# Shaping a nanobody against a Serratia DUF1801 protein

An arginine stands on the first helix of our target, a DUF1801 domain-containing protein from Serratia, offering a positive charge beside a small nonpolar patch. Nothing here is measured: structures and outcomes alike are computer predictions.

Target: MVQQVRRIAAACGNGVTESVKYGGIMFAHSQFFCGVFAYRHHVTVEFGHGYRLADSHNQLEGSGQYRRHIKLHSPAEVKSKHLADYIQQAYALTTG

Starting nanobody: EVQLVESGGGLVQAGGSLRLSCVASGIILSGNLVAWYRQPPGNERDWVATIHRGHTNLADSVKGRFTVSRDNAKNTLYLQMNSLEPEDTATYYCWDSDGDIWGQGTLVTVSS

Here is the predicted structure of the unmutated complex.
Amino acid sequence: MVQQVRRIAAACGNGVTESVKYGGIMFAHSQFFCGVFAYRHHVTVEFGHGYRLADSHNQLEGSGQYRRHIKLHSPAEVKSKHLADYIQQAYALTTG
Amino acid sequence: EVQLVESGGGLVQAGGSLRLSCVASGIILSGNLVAWYRQPPGNERDWVATIHRGHTNLADSVKGRFTVSRDNAKNTLYLQMNSLEPEDTATYYCWDSDGDIWGQGTLVTVSS
Repeated sequence: MVQQVRRIAAACGNGVTESVKYGGIMFAHSQFFCGVFAYRHHVTVEFGHGYRLADSHNQLEGSGQYRRHIKLHSPAEVKSKHLADYIQQAYALTTG
Repeated sequence: EVQLVESGGGLVQAGGSLRLSCVASGIILSGNLVAWYRQPPGNERDWVATIHRGHTNLADSVKGRFTVSRDNAKNTLYLQMNSLEPEDTATYYCWDSDGDIWGQGTLVTVSS
């Protein structure tokens, strides 16, 4: 799952960079737009400005002011939770 | 059963054009983030172009020369390659993000 998320983030456009931070992989285009974190039973994709994303599919989780996340328990959930839509939105917020 | 099948590769002289096709079965491409990647000989696989819901992005190295498109009725992804250069020589792969599914690849060789 982590490699699939990395490919989605990289495929959003030019200038996507990766860095290893906070026990995961952070993706940036001028600024951080999401990160991927592997756990024993799931993978979490975090959106630092998740509050600003349109939650058209009702998949965003999180109780904080700004951060939202999506938990993936299987590769099939990349599709069923519409992960590519959320990552693309987050990338788009970093562009002019 | 999900399959992506690339075709259209071959030998072409520098300055020439090719159109690659990727036909999908077992999935519907029309809403998905789908992409072309290429692997030059002896190198890592590089992102080339993405289409998602009608939005397209191209790697800087191919902007102005390549165009990505999708025919939803035929469930097919295309890569139009113009003004080809020897450095475009690679195996080209179609990729579906939701399934993390790759095609077998189609070889493009650009001779000088």

Numbering is sequential along each chain, not by an antibody scheme. Each round changes the template, the best nanobody so far.

## Round 1: T50→W and D98→M

In CDR2, T50 hydrogen-bonds to the target's A11 backbone. In CDR3, D98 bonds through its backbone to target Q4 and rests against K79. Do these changes cost us binding?

Prediction: Yes, heavily. No reliable pose emerges; tryptophan may be too bulky so near the target's backbone.

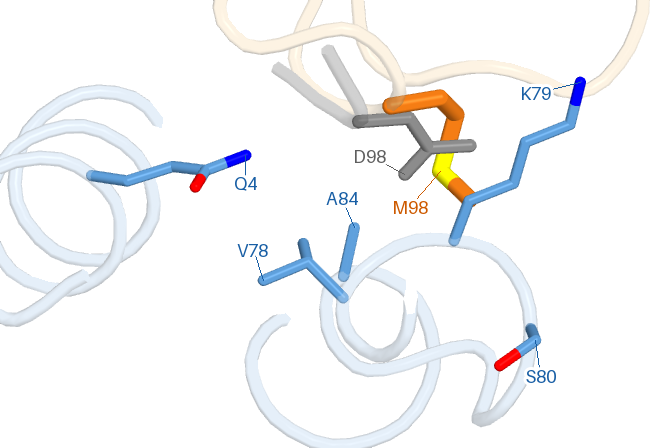
D98→M, overlaid on the template's pose near target Q4 and K79, with the old side chain gray, the new orange and the target blue. These views use one predicted model apiece and draw its polar contacts as dashes; only those that persist from model to model count as bonds in the text.

## Round 2: R53→F and D100→Y

R53 (CDR2) forms a salt bridge with target D85, and D100 (CDR3) with target R7. Do aromatic replacements favor binding?

Prediction: They strongly disfavor it. The complex becomes uncertain, perhaps because both charge pairs vanish together.

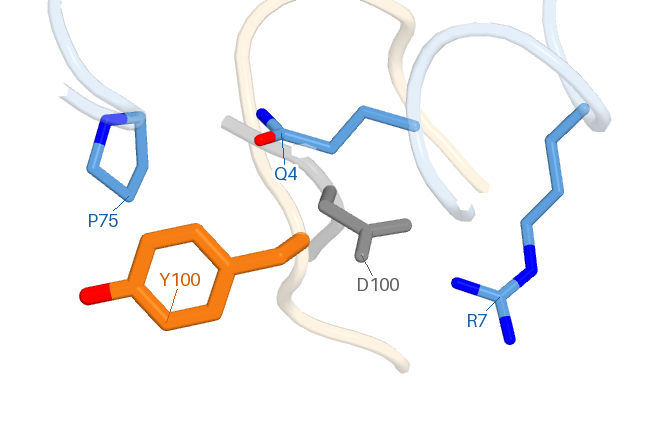
D100→Y near target Q4 and R7.

## Round 3: R53→Y and D98→L

R53 pairs with target D85, while D98 meets Q4 and K79. Would we anticipate weaker binding?

Prediction: Yes, much weaker. The nanobody finds no convincing placement, and either change could be responsible.

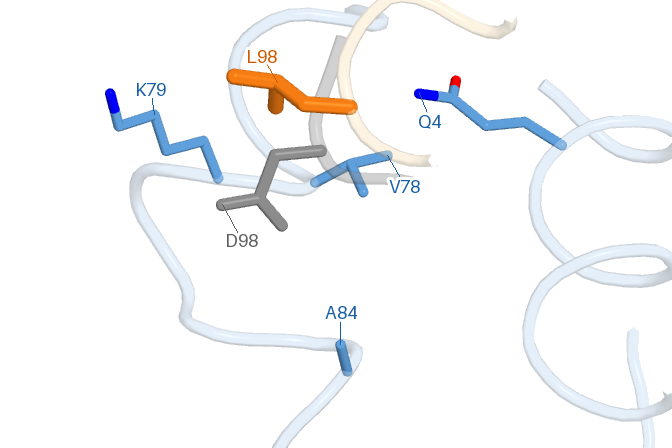
D98→L near target Q4 and K79.

## Round 4: G99→R and D100→N

G99 in CDR3 grazes target Q4; D100 touches Q4 and pairs with R7. Does the modelled complex tighten or loosen?

Prediction: Neither, so the template stays. N100 keeps the Q4 contact without the salt bridge, and framework Y37 now meets target R7. That bridge appears dispensable here.

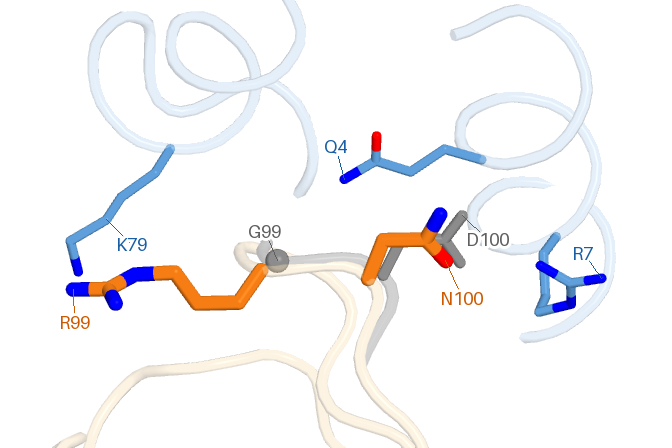
G99→R and D100→N near target Q4, R7 and K79.

## Round 5: L33→M and R53→K

L33 in CDR1 rests on target A84, and R53 pairs with D85. Is there a cost to binding?

Prediction: No, binding improves, and this becomes the template. K53 preserves the salt bridge, while M33 reaches target I8, A84 and Q88. Flexible methionine plausibly fills the space between helices better, though neither change is tested alone.

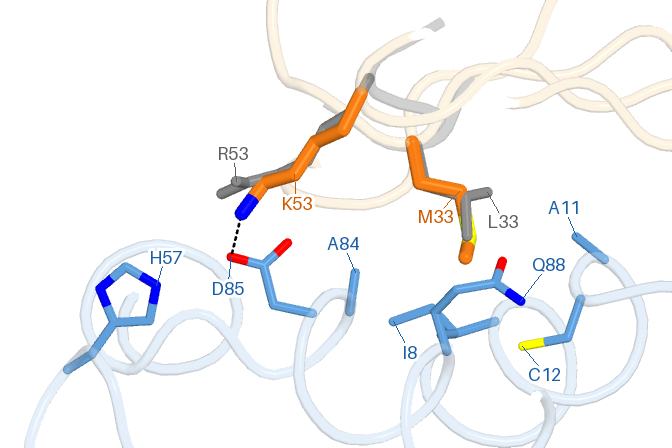
L33→M and R53→K near target I8, A84, D85 and Q88.

## Round 6: T50→Y and H52→I

T50 bonds to the target's A11 backbone. H52, also in CDR2, touches target A84 and hydrogen-bonds to D85. Is binding favored or disfavored?

Prediction: Strongly disfavored, with no dependable pose. A large ring at 50 is again a suspect.

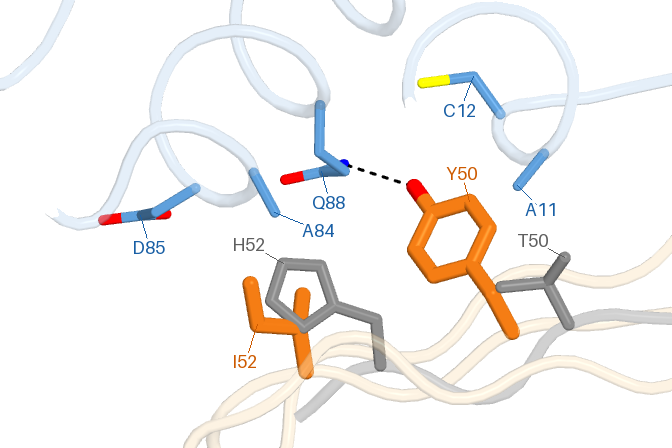
T50→Y and H52→I near target A11, A84 and D85.

## Round 7: T50→I and D100→E

T50 bonds to target A11, and D100 pairs with R7. Should this variant bind less well than the template?

Prediction: Yes, far less well, and its placement is unresolved. Isoleucine lacks threonine's hydroxyl, but the longer acid may also contribute.

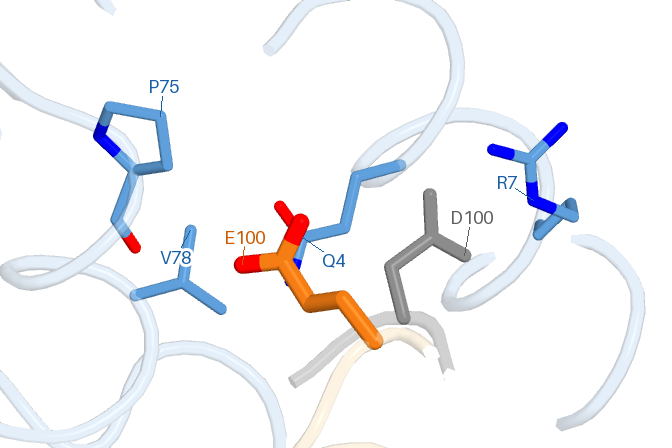
D100→E, overlaid on the template's pose near target Q4 and R7.

## Round 8: K53→N and A59→S

K53 pairs with target D85; A59 in CDR2 brushes target N14. Do these changes tighten or loosen the complex?

Prediction: Neither, and the template stays. N53 only grazes D85, and S59 remains marginal, suggesting that this salt bridge adds little.

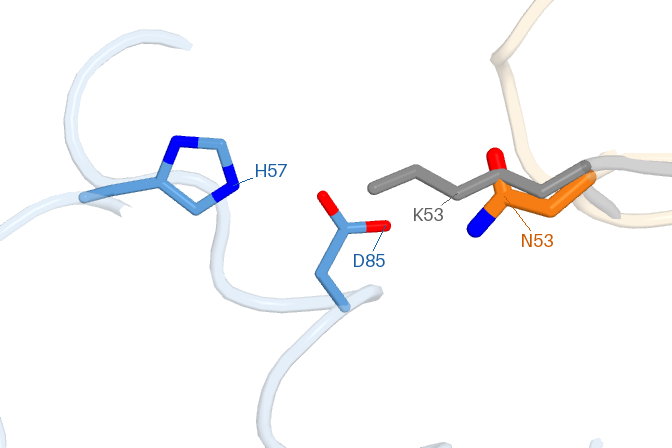
K53→N near target H57 and D85.

## Round 9: H55→W and D98→V

H55 in CDR2 has no steady partner, while D98 meets target Q4 and K79. Do we lose binding?

Prediction: No, we gain it, and both changes carry forward. W55 lies against target C12, Q88 and Y91, plausibly burying more surface, while V98 keeps the old contacts. The nanobody's N32 and W47 gain hydrogen bonds to target K79 and A11, although some contacts elsewhere fade.

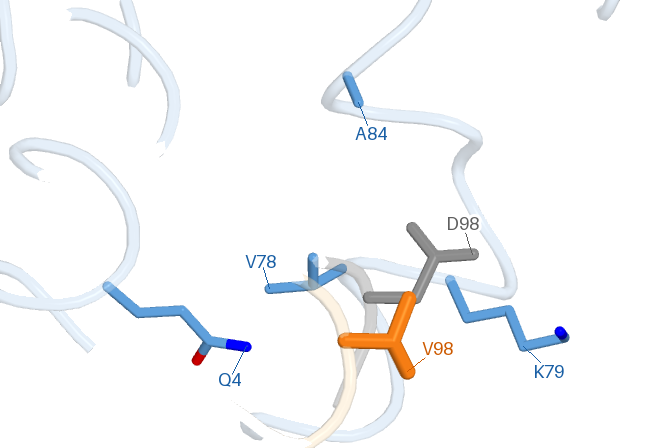
D98→V near target Q4, V78 and K79.

## Round 10: T50→S and W55→F

T50 bonds to target A11, and W55 covers C12, Q88 and Y91. Do smaller side chains favor binding?

Prediction: They disfavor it. S50 retains the hydrogen bond, but F55 makes no lasting contact, so the smaller ring probably falls short.

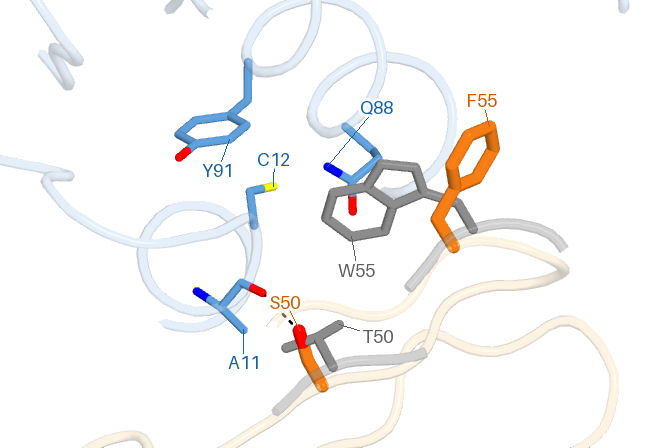
T50→S and W55→F near target A11, C12, Q88 and Y91.

## Round 11: S30→R and H52→L

S30 in CDR1 skims target K79; H52 touches A84 and bonds to D85. Would we expect weaker binding?

Prediction: No, stronger, giving a new template. L52 nestles against target A84, D85 and Q88, suggesting that nonpolar packing can replace the hydrogen bond. R30 remains peripheral, while the nanobody's I28 backbone gains a bond to target K79.

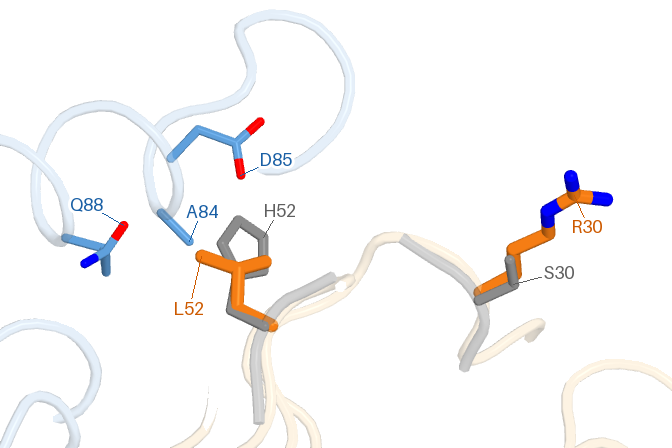
S30→R and H52→L, with target A84, D85 and Q88.

## Round 12: R30→H and T50→P

R30 grazes target K79, and T50 bonds to the A11 backbone. Does the complex tighten or loosen?

Prediction: It loosens. H30 stays marginal, and P50 touches A11 without bonding to it. The nanobody's W47 also loses its A11 bond, and W95 its A11 contact, so the hydroxyl may help organize this patch.

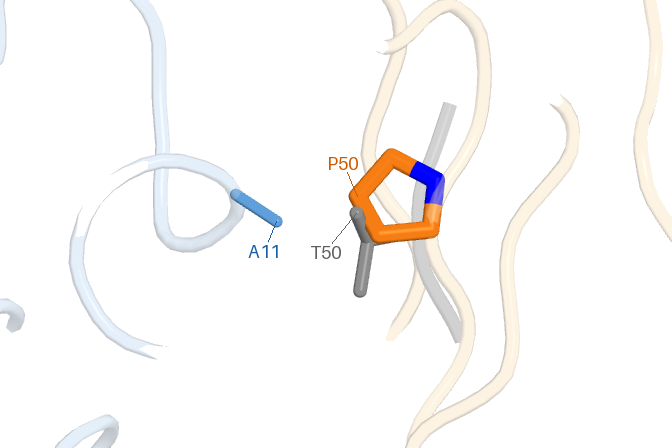
T50→P beside target A11.

## Round 13: L29→I and G99→A

Neither L29 (CDR1) nor G99 (CDR3) steadily touches the target. Do these changes cost anything?

Prediction: No, binding holds and the template stays. Both replacements likewise lack steady partners.

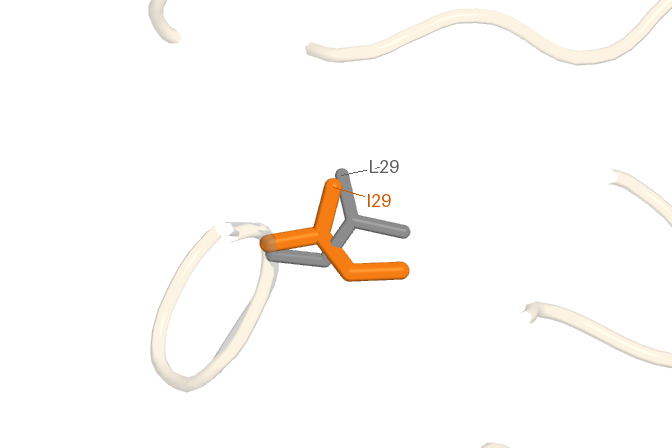
L29→I, with no target residue close enough to draw.

## Round 14: N32→L and S97→R

N32 in CDR1 hydrogen-bonds to target K79. S97 in CDR3 touches target I8 and bonds through its backbone to Q4. Does the pair favor binding?

Prediction: It strongly disfavors it, leaving no trustworthy pose. Leucine cannot make asparagine's side-chain bond, and arginine may crowd I8.

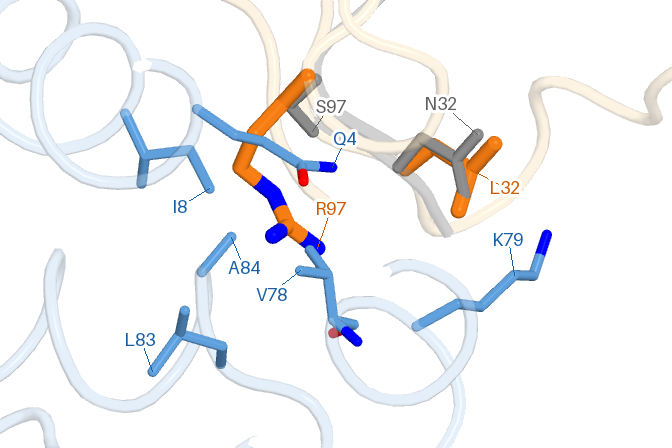
N32→L and S97→R, overlaid on the template's pose near target Q4, I8 and K79.

## Round 15: K53→T and A59→D

K53 pairs with target D85, and A59 skims N14. Should we anticipate weaker binding?

Prediction: No, comparable binding; the template stays. T53 lets go of D85 and D59 remains peripheral, again suggesting an optional salt bridge.

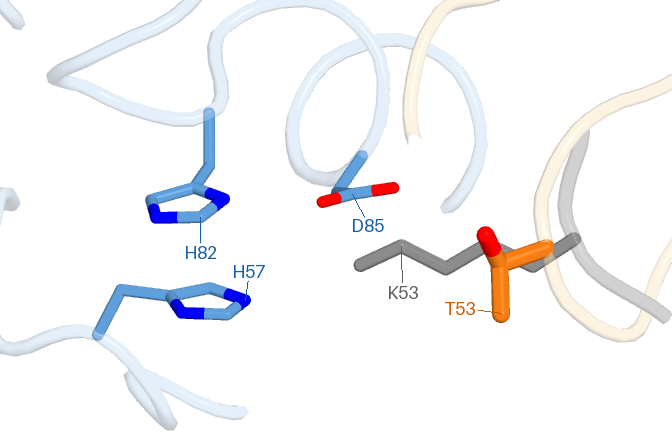
K53→T near target H57, H82 and D85.

## Round 16: M33→L and W95→F

M33 touches target I8 and A84, while W95 in CDR3 spans R7, I8 and A11. Is the complex tighter or looser?

Prediction: Looser. Of the target's residues, L33 contacts only A11 and F95 only R7. Both abandon I8, probably leaving this nonpolar patch poorly covered.

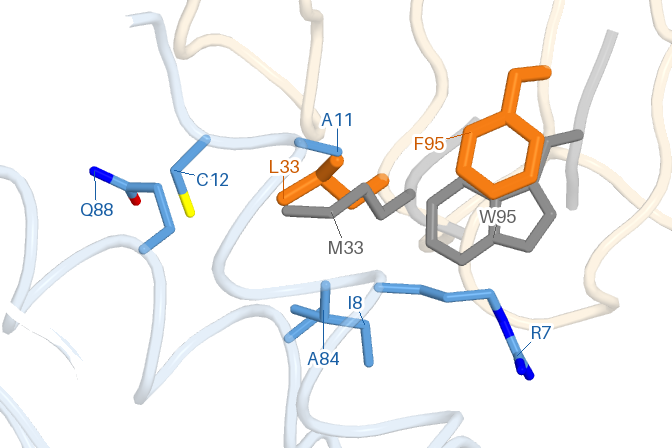
M33→L and W95→F near target R7, I8, A11 and A84.

## Round 17: R30→S and T50→S

R30 brushes target K79, and T50 bonds to A11. Do two serines cost us binding?

Prediction: No, it holds, and the template stays. S50 keeps the A11 bond, and the S30 backbone bonds to K79. This points to L52 behind round 11's gain and F55 behind round 10's loss, without strictly isolating either.

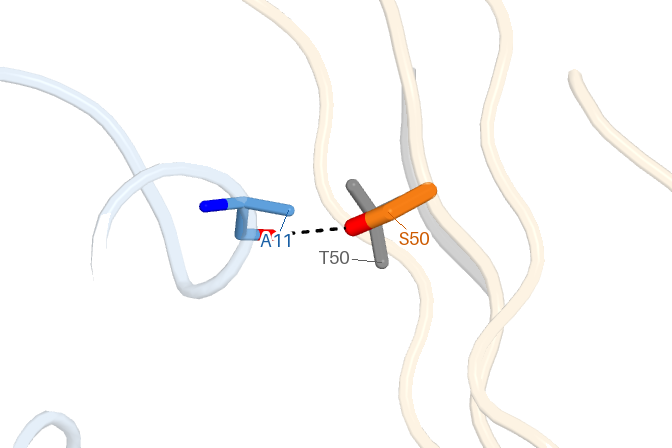
T50→S beside target A11.

## Round 18: V98→A and D100→E

V98 meets target Q4 and K79; D100 touches Q4 and pairs with R7. Is binding favored or disfavored?

Prediction: Disfavored. These contacts all survive, including the salt bridge, so they do not explain the decline.

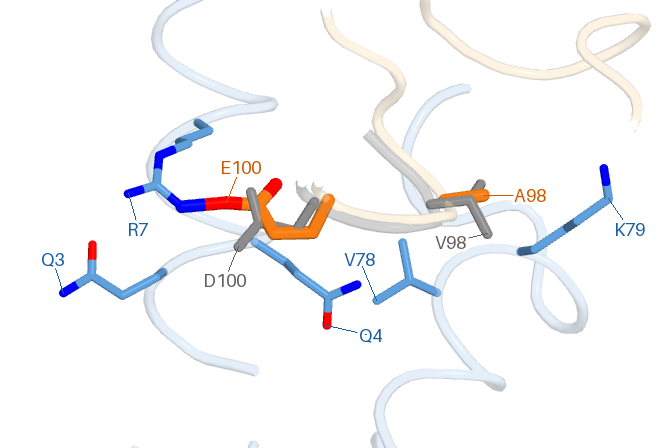
V98→A and D100→E near target Q4, R7 and K79.

## Round 19: S97→H and V98→L

Both old residues bond to target Q4 through their backbones; S97 also touches I8, and V98 touches K79. Would we anticipate weaker binding?

Prediction: Yes, far weaker. H97 reaches target A84 but loses the Q4 bond, and L98 adds V78. The nanobody's I28 and N32 lose their bonds to target K79, suggesting that extra bulk in CDR3 displaces CDR1.

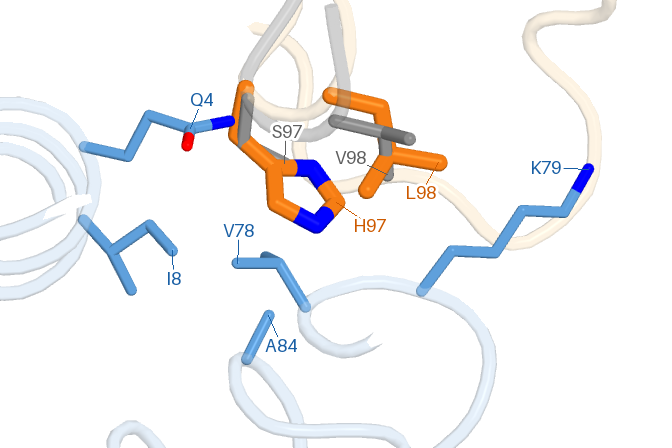
S97→H and V98→L near target Q4, I8, V78, K79 and A84.

## What this target wants

The best design is round 11's, carrying S30→R, L33→M, H52→L, R53→K, H55→W and D98→V. Its interface is confidently modelled, and its predicted binding is far better than the start's.

Final nanobody: EVQLVESGGGLVQAGGSLRLSCVASGIILRGNMVAWYRQPPGNERDWVATILKGWTNLADSVKGRFTVSRDNAKNTLYLQMNSLEPEDTATYYCWDSVGDIWGQGTLVTVSS

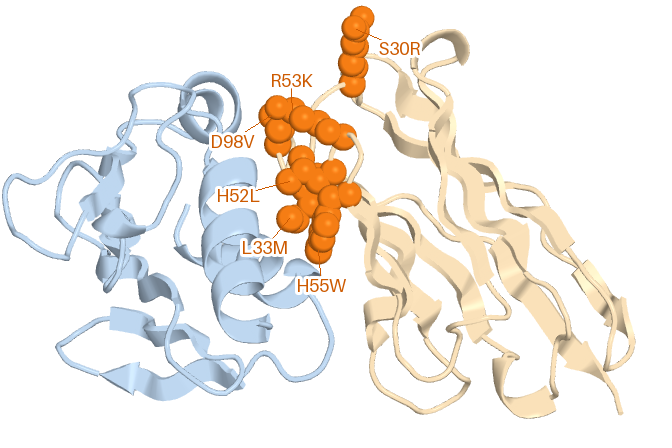
The final complex, with the target pale blue, the nanobody pale orange and changed side chains as orange spheres.

The predictions favor well-fitted nonpolar packing: M33 and W95 over target I8, L52 against target A84 and Q88, and the broad W55 ring on target C12 and Q88.

They also favor a small hydroxyl side chain, threonine or serine, at nanobody position 50, bonding to the target's A11 backbone alongside W47. Compact S97 and V98 hold target Q4 through their backbones, while I28 and N32 bond to target K79.

Charge appears less important, since either salt bridge can go with little predicted effect, and nanobody positions 29, 30, 59 and 99 tolerate change. Because every change comes paired, the cautions are inferences: avoid bulky or hydroxyl-free residues at 50, large ones at 97, long ones at 98, aromatics at 53, longer or larger ones at 100, and smaller rings at 55 and 95.